# A nanobody against the helix and strand edge of monooxygenase nsrQ

A glutamate projects from a helix of the fungal monooxygenase nsrQ, placing a negative charge beside a largely nonpolar patch where that helix meets a strand. This site is the target of the nanobody described here. All structures and binding outcomes are computational predictions, and none comes from an assay.

Target sequence: MPAPAEVQAATLEKFIQGWAGWTPDGFLANWSEDCTQKTLPFSSGVPLRTRADTEKLFPVLMSLMSNFTLDIHNVVHDAPQGKAVIYALTKADTPFGPYRNEHAIFLWFNEIGDRVQKIEEMFDAVVMQEFLPKLDKYVADNKMQLGAKFS

Starting nanobody: QVQLQESGGGLVQAGGSLRLSCAASEHTSSIQSVGWFRQAPGKEREFVAAIRVILGTPYYADSVKGRFTISRDNAKRTQYLQMSSLKPEDTAVYYCAALKGYVPKFDASKVDYWGQGTQVTVSS

Predicted complex (target, then binder):
């Protein structure tokens, strides 16, 4: 049986707070140990990313994105099914130009409802097609390592 | 461009109640939280309460938890602060606030739009 709706809603608020705080630890604080993230669309072929992969990736990625802002446009919460969808817009500054993105994030709560256990996230595919080569070039030019595959 | 207008301030005896209202002249999707700050004479403007526009999650300063309740009518672009069990130390100018972007913590430096303020005076 799914956790109570109010427990799920509290977890959802904490997840959004962690995202907005824009630190690797804050972002992952509300992930379960076994949480995974899958990038949508499925046709992109992006591999499933584990919590451990994200711990390696996010310190470098987040260090390249300053003045991060997050605007929540809408939330649909299906408490009986233990899941929610967040529609959000993000902005940041990078050394290789402004970053703007748009997200549909499908998330599933764990059995207790106090953590997010599964994430499927649709990005603006056009933005990502333009962003990833610039990121990869900057990382190579500056002899950095991302720690895990972003795409 | 966004203008905030407070109402409902005044003089009240300790233990009494007041309800503040704040209406916005227009909506912008970048406003993610709305709320109140207050400033007593000789003190810095301090956080009182805020509410997330989309999720409706309320936040309160420790000093007002259990006594104050924030709510919002999104259709009217209006937030309300119900103040109960008022104490003389609640005496301050109360400022309506709107914050762009989803900020994880509420401090005055993060506020994008302020109201003109309304005086609340709690007599002993």
């Amino acid at each position: 049986m799914p956790a109570p709706a109010e427990v799920q809603a509290a977890t959802l608020e904490k997840f959004i707070q962690g995202w907005a705080g824009w630190t690797p630890d804050g972002f992952l604080a509300n992930w379960s140990e076994d949480c995974t993230q899958k990038t949508l669309p499925f046709s992109s072929g992006v591999p499933l990313r584990t919590r451990a992969d994200t711990e390696k990736l996010f310190p470098v990625l987040m260090s390249l994105m300053s003045n991060f802002t997050l605007d929540i446009h809408n939330v649909v919460h299906d408490a009986p099914q233990g899941k929610a969808v967040i529609y959000a817009l993000t902005k940041a500054d990078t050394p290789f130009g402004p970053y703007r993105n748009e997200h549909a994030i499908f998330l599933w709560f764990n059995e207790i409802g106090d953590r997010v256990q599964k994430i499927e996230e649709m990005f603006d595919a056009v933005v990502m097609q333009e962003f990833l080569p610039k990121l990869d070039k900057y990382v190579a030019d500056n002899k950095m390592q991302l720690g895990a595959k972003f795409s | 461009q966004v203008q905030l207008q407070e109402s409902g301030g005044g003089l009240v005896q300790a233990g009494g109640s007041l309800r503040l209202s704040c209406a916005a002249s227009e909506h912008t999707s970048s406003i993610q939280s709305v709320g109140w700050f207050r400033q007593a004479p000789g003190k810095e403007r301090e956080f009182v309460a805020a509410i997330r526009v989309i999720l409706g999650t309320p936040y309160y300063a420790d000093s007002v938890k259990g006594r104050f309740t924030i709510s919002r009518d999104n259709a009217k672009r209006t937030q309300y602060l119900q103040m109960s069990s008022l104490k003389p130390e609640d005496t301050a100018v109360y400022y309506c606030a709107a914050l762009k972007g989803y900020v994880p913590k509420f401090d005055a430096s993060k506020v994008d739009y302020w109201g003109q303020g309304t005086q609340v005076t709690v007599s002993s």

Numbering is sequential along each chain and follows no antibody scheme. At the start, the glutamate, target E13, forms a salt bridge with binder R52 and hydrogen bonds with binder T57, Y59 and Y102. Binder Q32 and I54 lie along the strand. Each step mutates the running best, initially the starting nanobody.

## Between helix and strand

The first step is I54M+Y102F, and computed binding goes down. In CDR2, methionine keeps the contacts of isoleucine with target I72 and N74 but exchanges V75 for H73. In CDR3, phenylalanine lacks the hydroxyl that bonds to target E13, and it also loses contact with I72. Binder Y59 stops packing against target Q17. The missing hydroxyl is a plausible cause, but the mutations are not tested separately, and neither is kept.

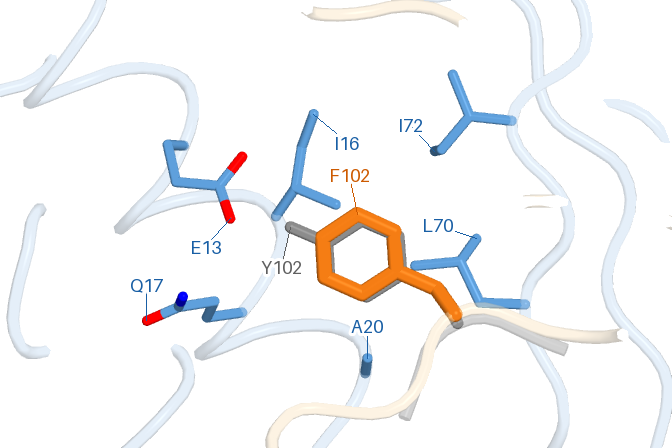
Y102F is shown with the old side chain in gray, the new one in orange, and target E13, I16, Q17, A20, L70 and I72 in blue. Throughout, dashed lines are the polar contacts of just the one model drawn; the text goes by what most predictions agree on, which may be fewer bonds.

With L55T in CDR2, computed binding is about the same. Leucine touches target E13, I16 and V75, whereas the shorter threonine reaches only V75, and binder T57 loses its hydrogen bond to target E13. These contacts appear dispensable in this setting. The running best retains L55.

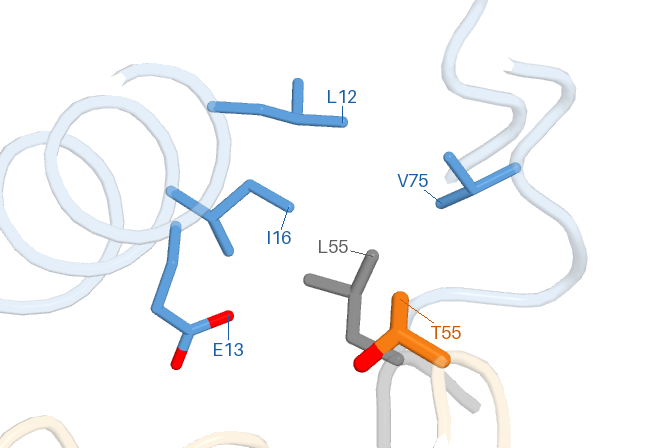
L55T is shown beside target L12, E13, I16 and V75.

## The strand around target D71

Q32N, in CDR1, raises computed binding. Glutamine rests against target D71 and I72 and hydrogen-bonds to the I72 backbone. Asparagine preserves the I72 interactions and turns the D71 contact into a hydrogen bond. Being one carbon shorter probably places its amide better for the aspartate. N32 is carried forward.

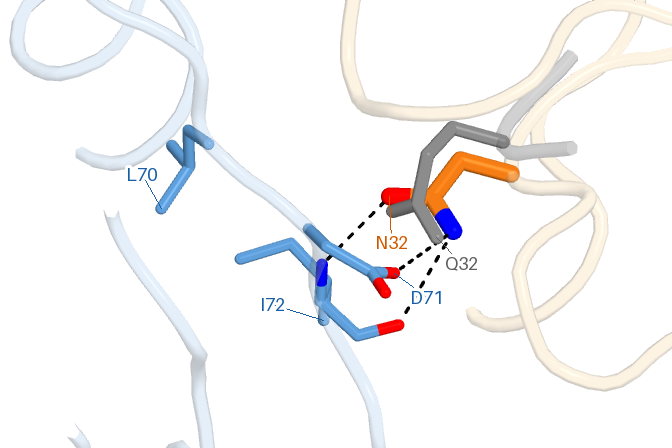
Q32N is shown with target L70, D71 and I72.

Next comes G101L in CDR3, and computed binding goes up. Glycine only grazes target L70 and D71, while leucine lies against T69 and D71. Binder S30 also gains a hydrogen bond to target D71. The added side chain likely covers an unused stretch of strand and may help settle CDR1 beside it. L101 joins the running best.

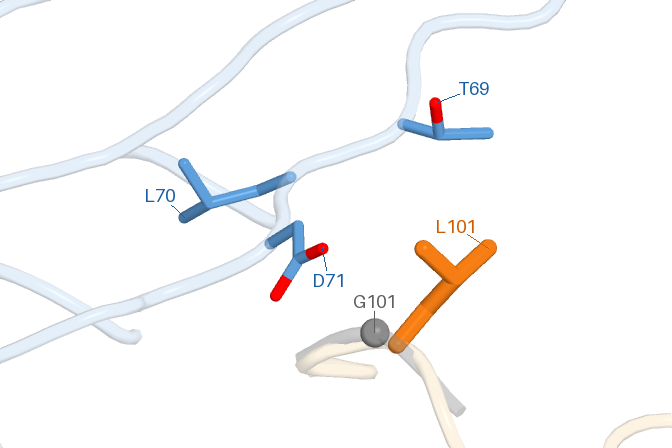
G101L is shown with target T69, L70 and D71.

## The helix face near target I16 and A20

With Y102R, computed binding falls sharply. Tyrosine spans target I16, Q17, A20, L70 and I72, bonds to E13, and pairs its backbone with that of L70. The arginine variant cannot be placed reliably on the target, so its contacts are unknown. Although arginine could in principle pair with E13, a flexible, charged chain seems a poor substitute for a ring on this mostly nonpolar surface. Y102 stays.

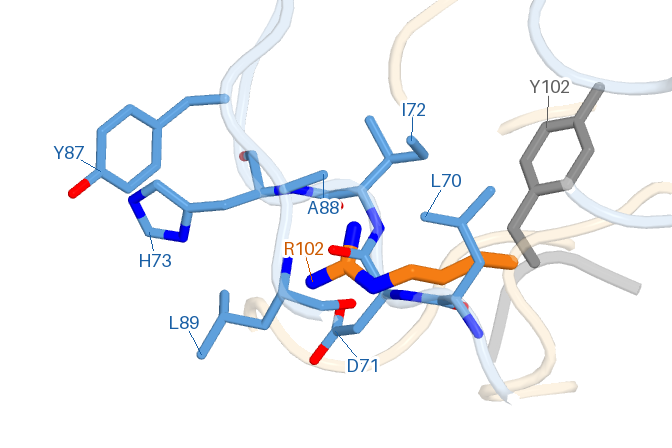
Y102R is overlaid on the earlier design's pose, with target L70, D71, I72, H73 and Y87 among the residues drawn.

L55R+Y102F sends computed binding far down. In the running best, binder L55 touches target L12, E13 and V75, and binder Y102 bonds to E13. The variant has no dependable modelled arrangement to compare with these contacts. Putting a charge near nonpolar residues, removing the hydroxyl, or both could be responsible. The pair is discarded.

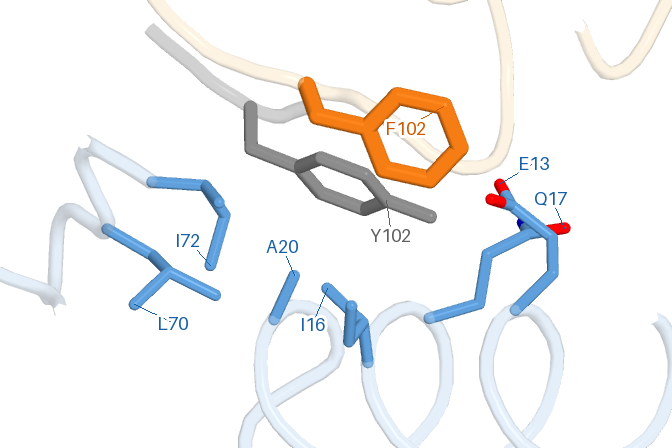
Y102F is superimposed on the earlier design's pose beside target E13, I16, Q17, A20, L70 and I72.

## The strand from target T69 to H73

L101E lowers computed binding. Glutamate keeps the contact of leucine with target T69 but loses D71, and the hydrogen bond from binder S30 to target D71 disappears. Repulsion between the new carboxylate and the aspartate is a likely explanation. The running best keeps L101.

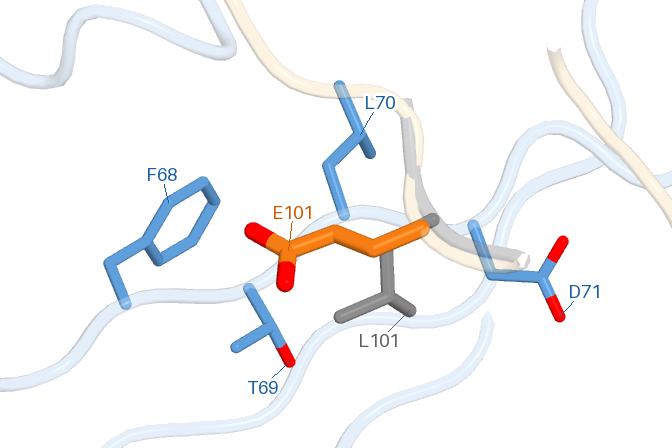
L101E is shown with target F68, T69, L70 and D71.

After N32W, computed binding drops steeply. Asparagine bonds to target D71 and the I72 backbone, whereas the tryptophan variant has no trustworthy placement. A bulky indole probably cannot fit where the small amide sits or reproduce its bonding. N32 is retained.

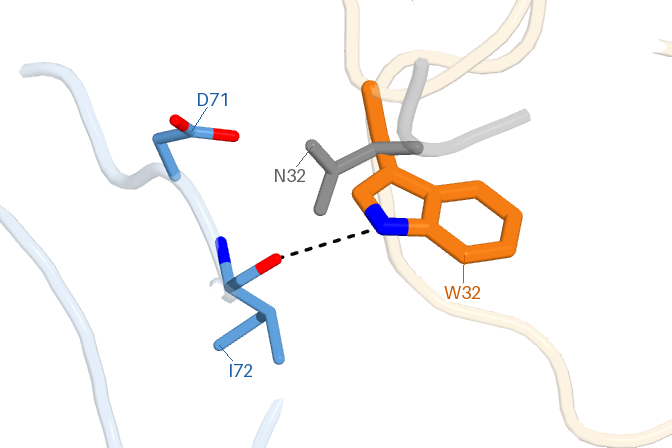
N32W is shown next to target D71 and I72.

The step S30N+L99F moves computed binding up. In CDR1, serine bonds only to target D71. Asparagine keeps that interaction, adds a hydrogen bond to the I72 backbone and rests against H73. Binder position 99, in CDR3, makes no consistent target contact as either leucine or phenylalanine. Elsewhere, binder Y102 gains a bond to the target Q17 backbone, and binder T57 loses its bond to target E13. N30 offers the more visible explanation, but F99 could contribute by shaping the loop. Both mutations enter the running best.

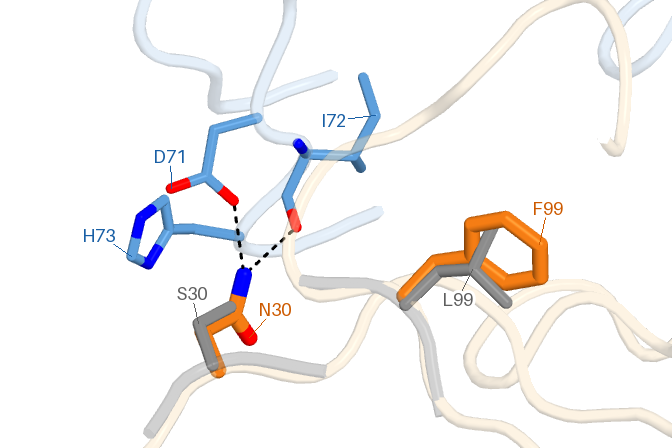
S30N+L99F is shown with target D71, I72 and H73.

## The CDR2 and CDR3 contacts across the site

Y102A brings computed binding down by a large margin. Alanine retains the backbone pairing and packing with target L70, but the interactions of tyrosine with E13, I16, Q17, A20 and I72 vanish. Binder N30 also leaves target H73, and binder P104 loses a backbone hydrogen bond to target Q17. This suggests that backbone pairing cannot compensate for a missing side chain that bridges helix and strand. The mutation is dropped.

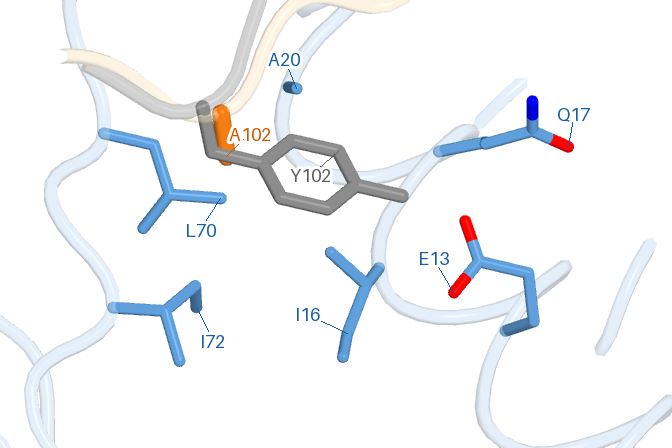
Y102A is shown among target E13, I16, Q17, A20, L70 and I72.

With L55Q+L101F, computed binding goes down. Binder L55, by now against target L12 and E13, gives way to a glutamine that touches only V75. Phenylalanine at binder 101 keeps target T69 and D71 and adds L70. Binder T57 comes away from target E13, while the bonds from binder Y102 and P104 to target Q17 are lost. A looser hold on the helix may outweigh the extra strand contact. Neither mutation is adopted.

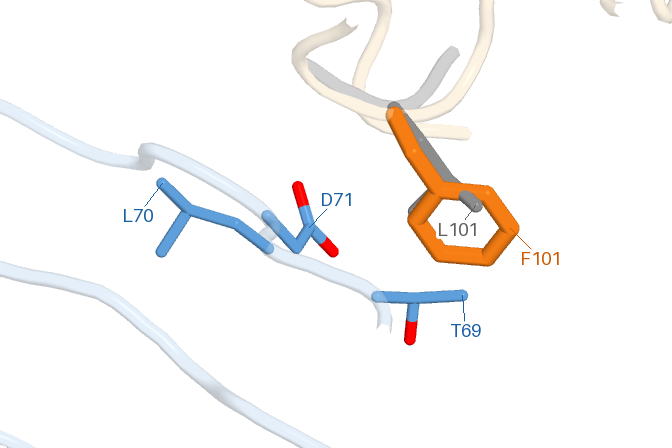
L101F, from the paired mutation, is shown with target T69, L70 and D71.

I54Y leaves computed binding essentially level. Tyrosine covers target I72, N74 and V75 as isoleucine does, and adds packing with H73 and a bond to its backbone. Binder T57 regains its bond to target E13, but binder Y59 stops packing there, and binder Y102 and P104 lose their bonds to target Q17. Gains on the strand may be offset on the helix. I54 stays.

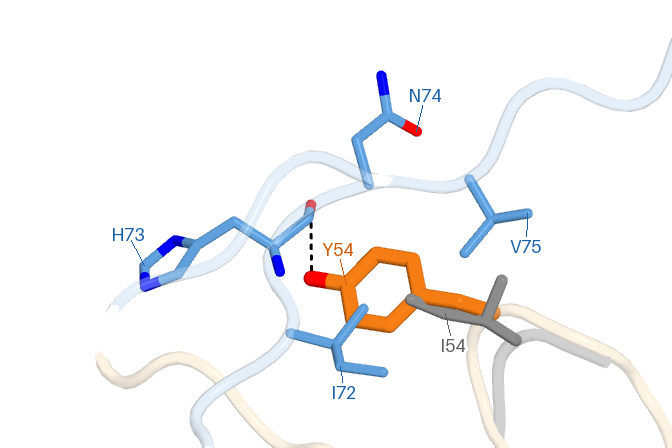
I54Y is shown along target I72, H73, N74 and V75.

For L55M+P104W, computed binding goes far down. Beforehand, binder L55 touches target L12 and E13, while binder P104 sits against target A20 and G21 and bonds through its backbone to Q17. The variant's position on the target is too uncertain to assign contacts. Tryptophan may be too large for this close approach, and losing proline may loosen CDR3, although a contribution from L55M cannot be excluded. The running best is unchanged.

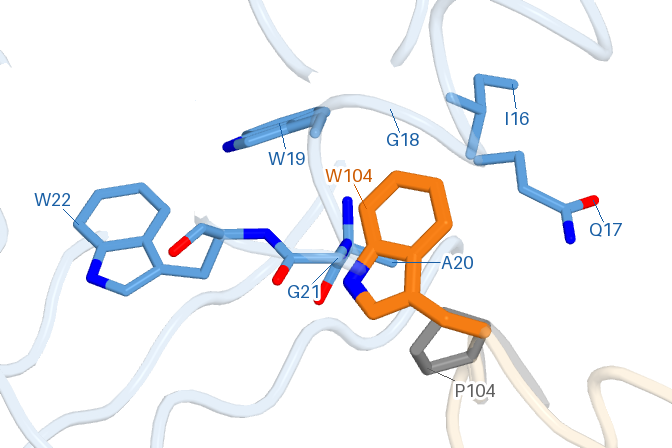
P104W is laid onto the earlier design's pose beside target residues I16 through W22.

When L101F is made alone, computed binding holds roughly steady. The ring again adds target L70 to the T69 and D71 contacts of leucine. Binder T57 gains a bond to target E13, binder Y59 loses its contacts with E13, and binder Y102 loses its bond to the target Q17 backbone. The decline with L55Q+L101F therefore points to L55Q, alone or in combination. Contacts at position 55 do not explain why, since the tolerated threonine also touches only target V75. L101 is kept.

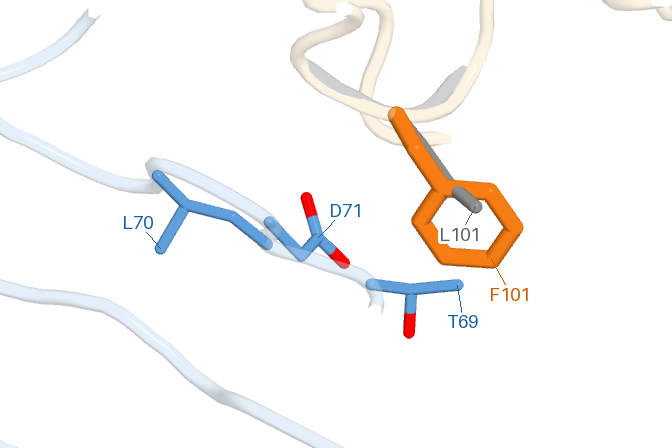
L101F alone is shown with target T69, L70 and D71.

I54Q makes little difference to computed binding. Glutamine gives up the contact of isoleucine with target I72, stays against N74 and V75, and hydrogen-bonds to the backbone of H73 and V75. Polar bonding to the strand apparently makes up for the lost nonpolar packing. The running best keeps I54.

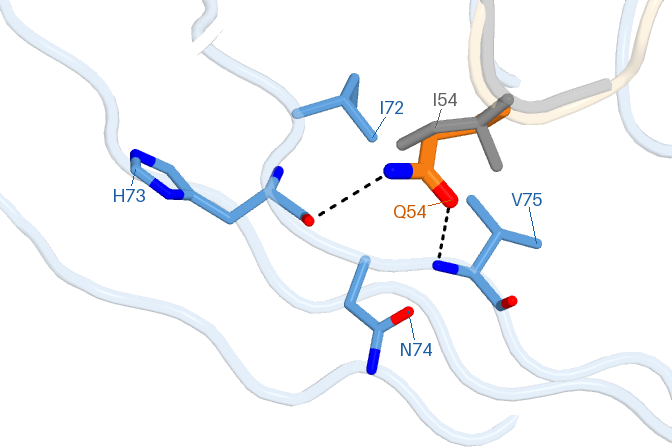
I54Q is shown beside target I72, H73, N74 and V75.

## The interface as a whole

The best design overall carries S30N+Q32N+L99F+G101L. Its computed binding is far above that of the start, and its interface is predicted with confidence.

Final nanobody: QVQLQESGGGLVQAGGSLRLSCAASEHTSNINSVGWFRQAPGKEREFVAAIRVILGTPYYADSVKGRFTISRDNAKRTQYLQMSSLKPEDTAVYYCAAFKLYVPKFDASKVDYWGQGTQVTVSS

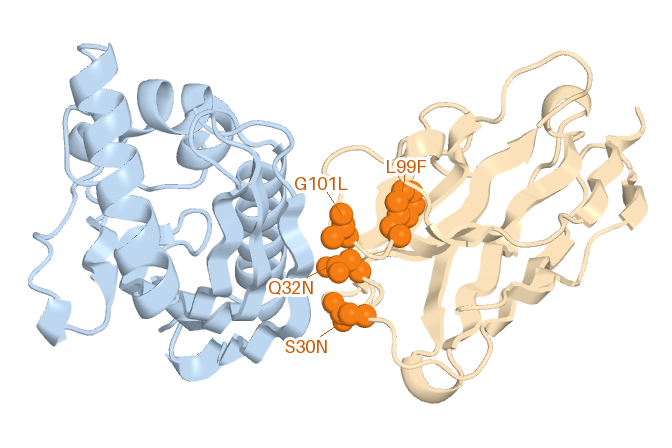
The final complex is shown with the target in pale blue, the binder in pale orange, and the side chains that differ from the start as orange spheres.

The predictions favor tyrosine at binder position 102, with its ring bridging helix and strand and its hydroxyl reaching target E13. Binder R52 and Y59, never varied here, add polar contacts to target E13 and Q17, and the compact binder P104 fits against target A20 and G21. Along the strand, they favor short amides that bond to target D71 and the I72 backbone: binder N32, and N30 as tested together with F99. They also favor a nonpolar side chain, leucine or phenylalanine, at binder 101.

Binder position 54 is permissive, accepting isoleucine, tyrosine or glutamine, and position 55 accepts leucine or threonine, so added contacts alone do not guarantee better computed binding. The predictions disfavor arginine or alanine at binder 102, tryptophan at 32, and a negative charge at 101 beside target D71. Y102F, P104W, L55Q and L55R also warrant caution, although each is seen only alongside another mutation.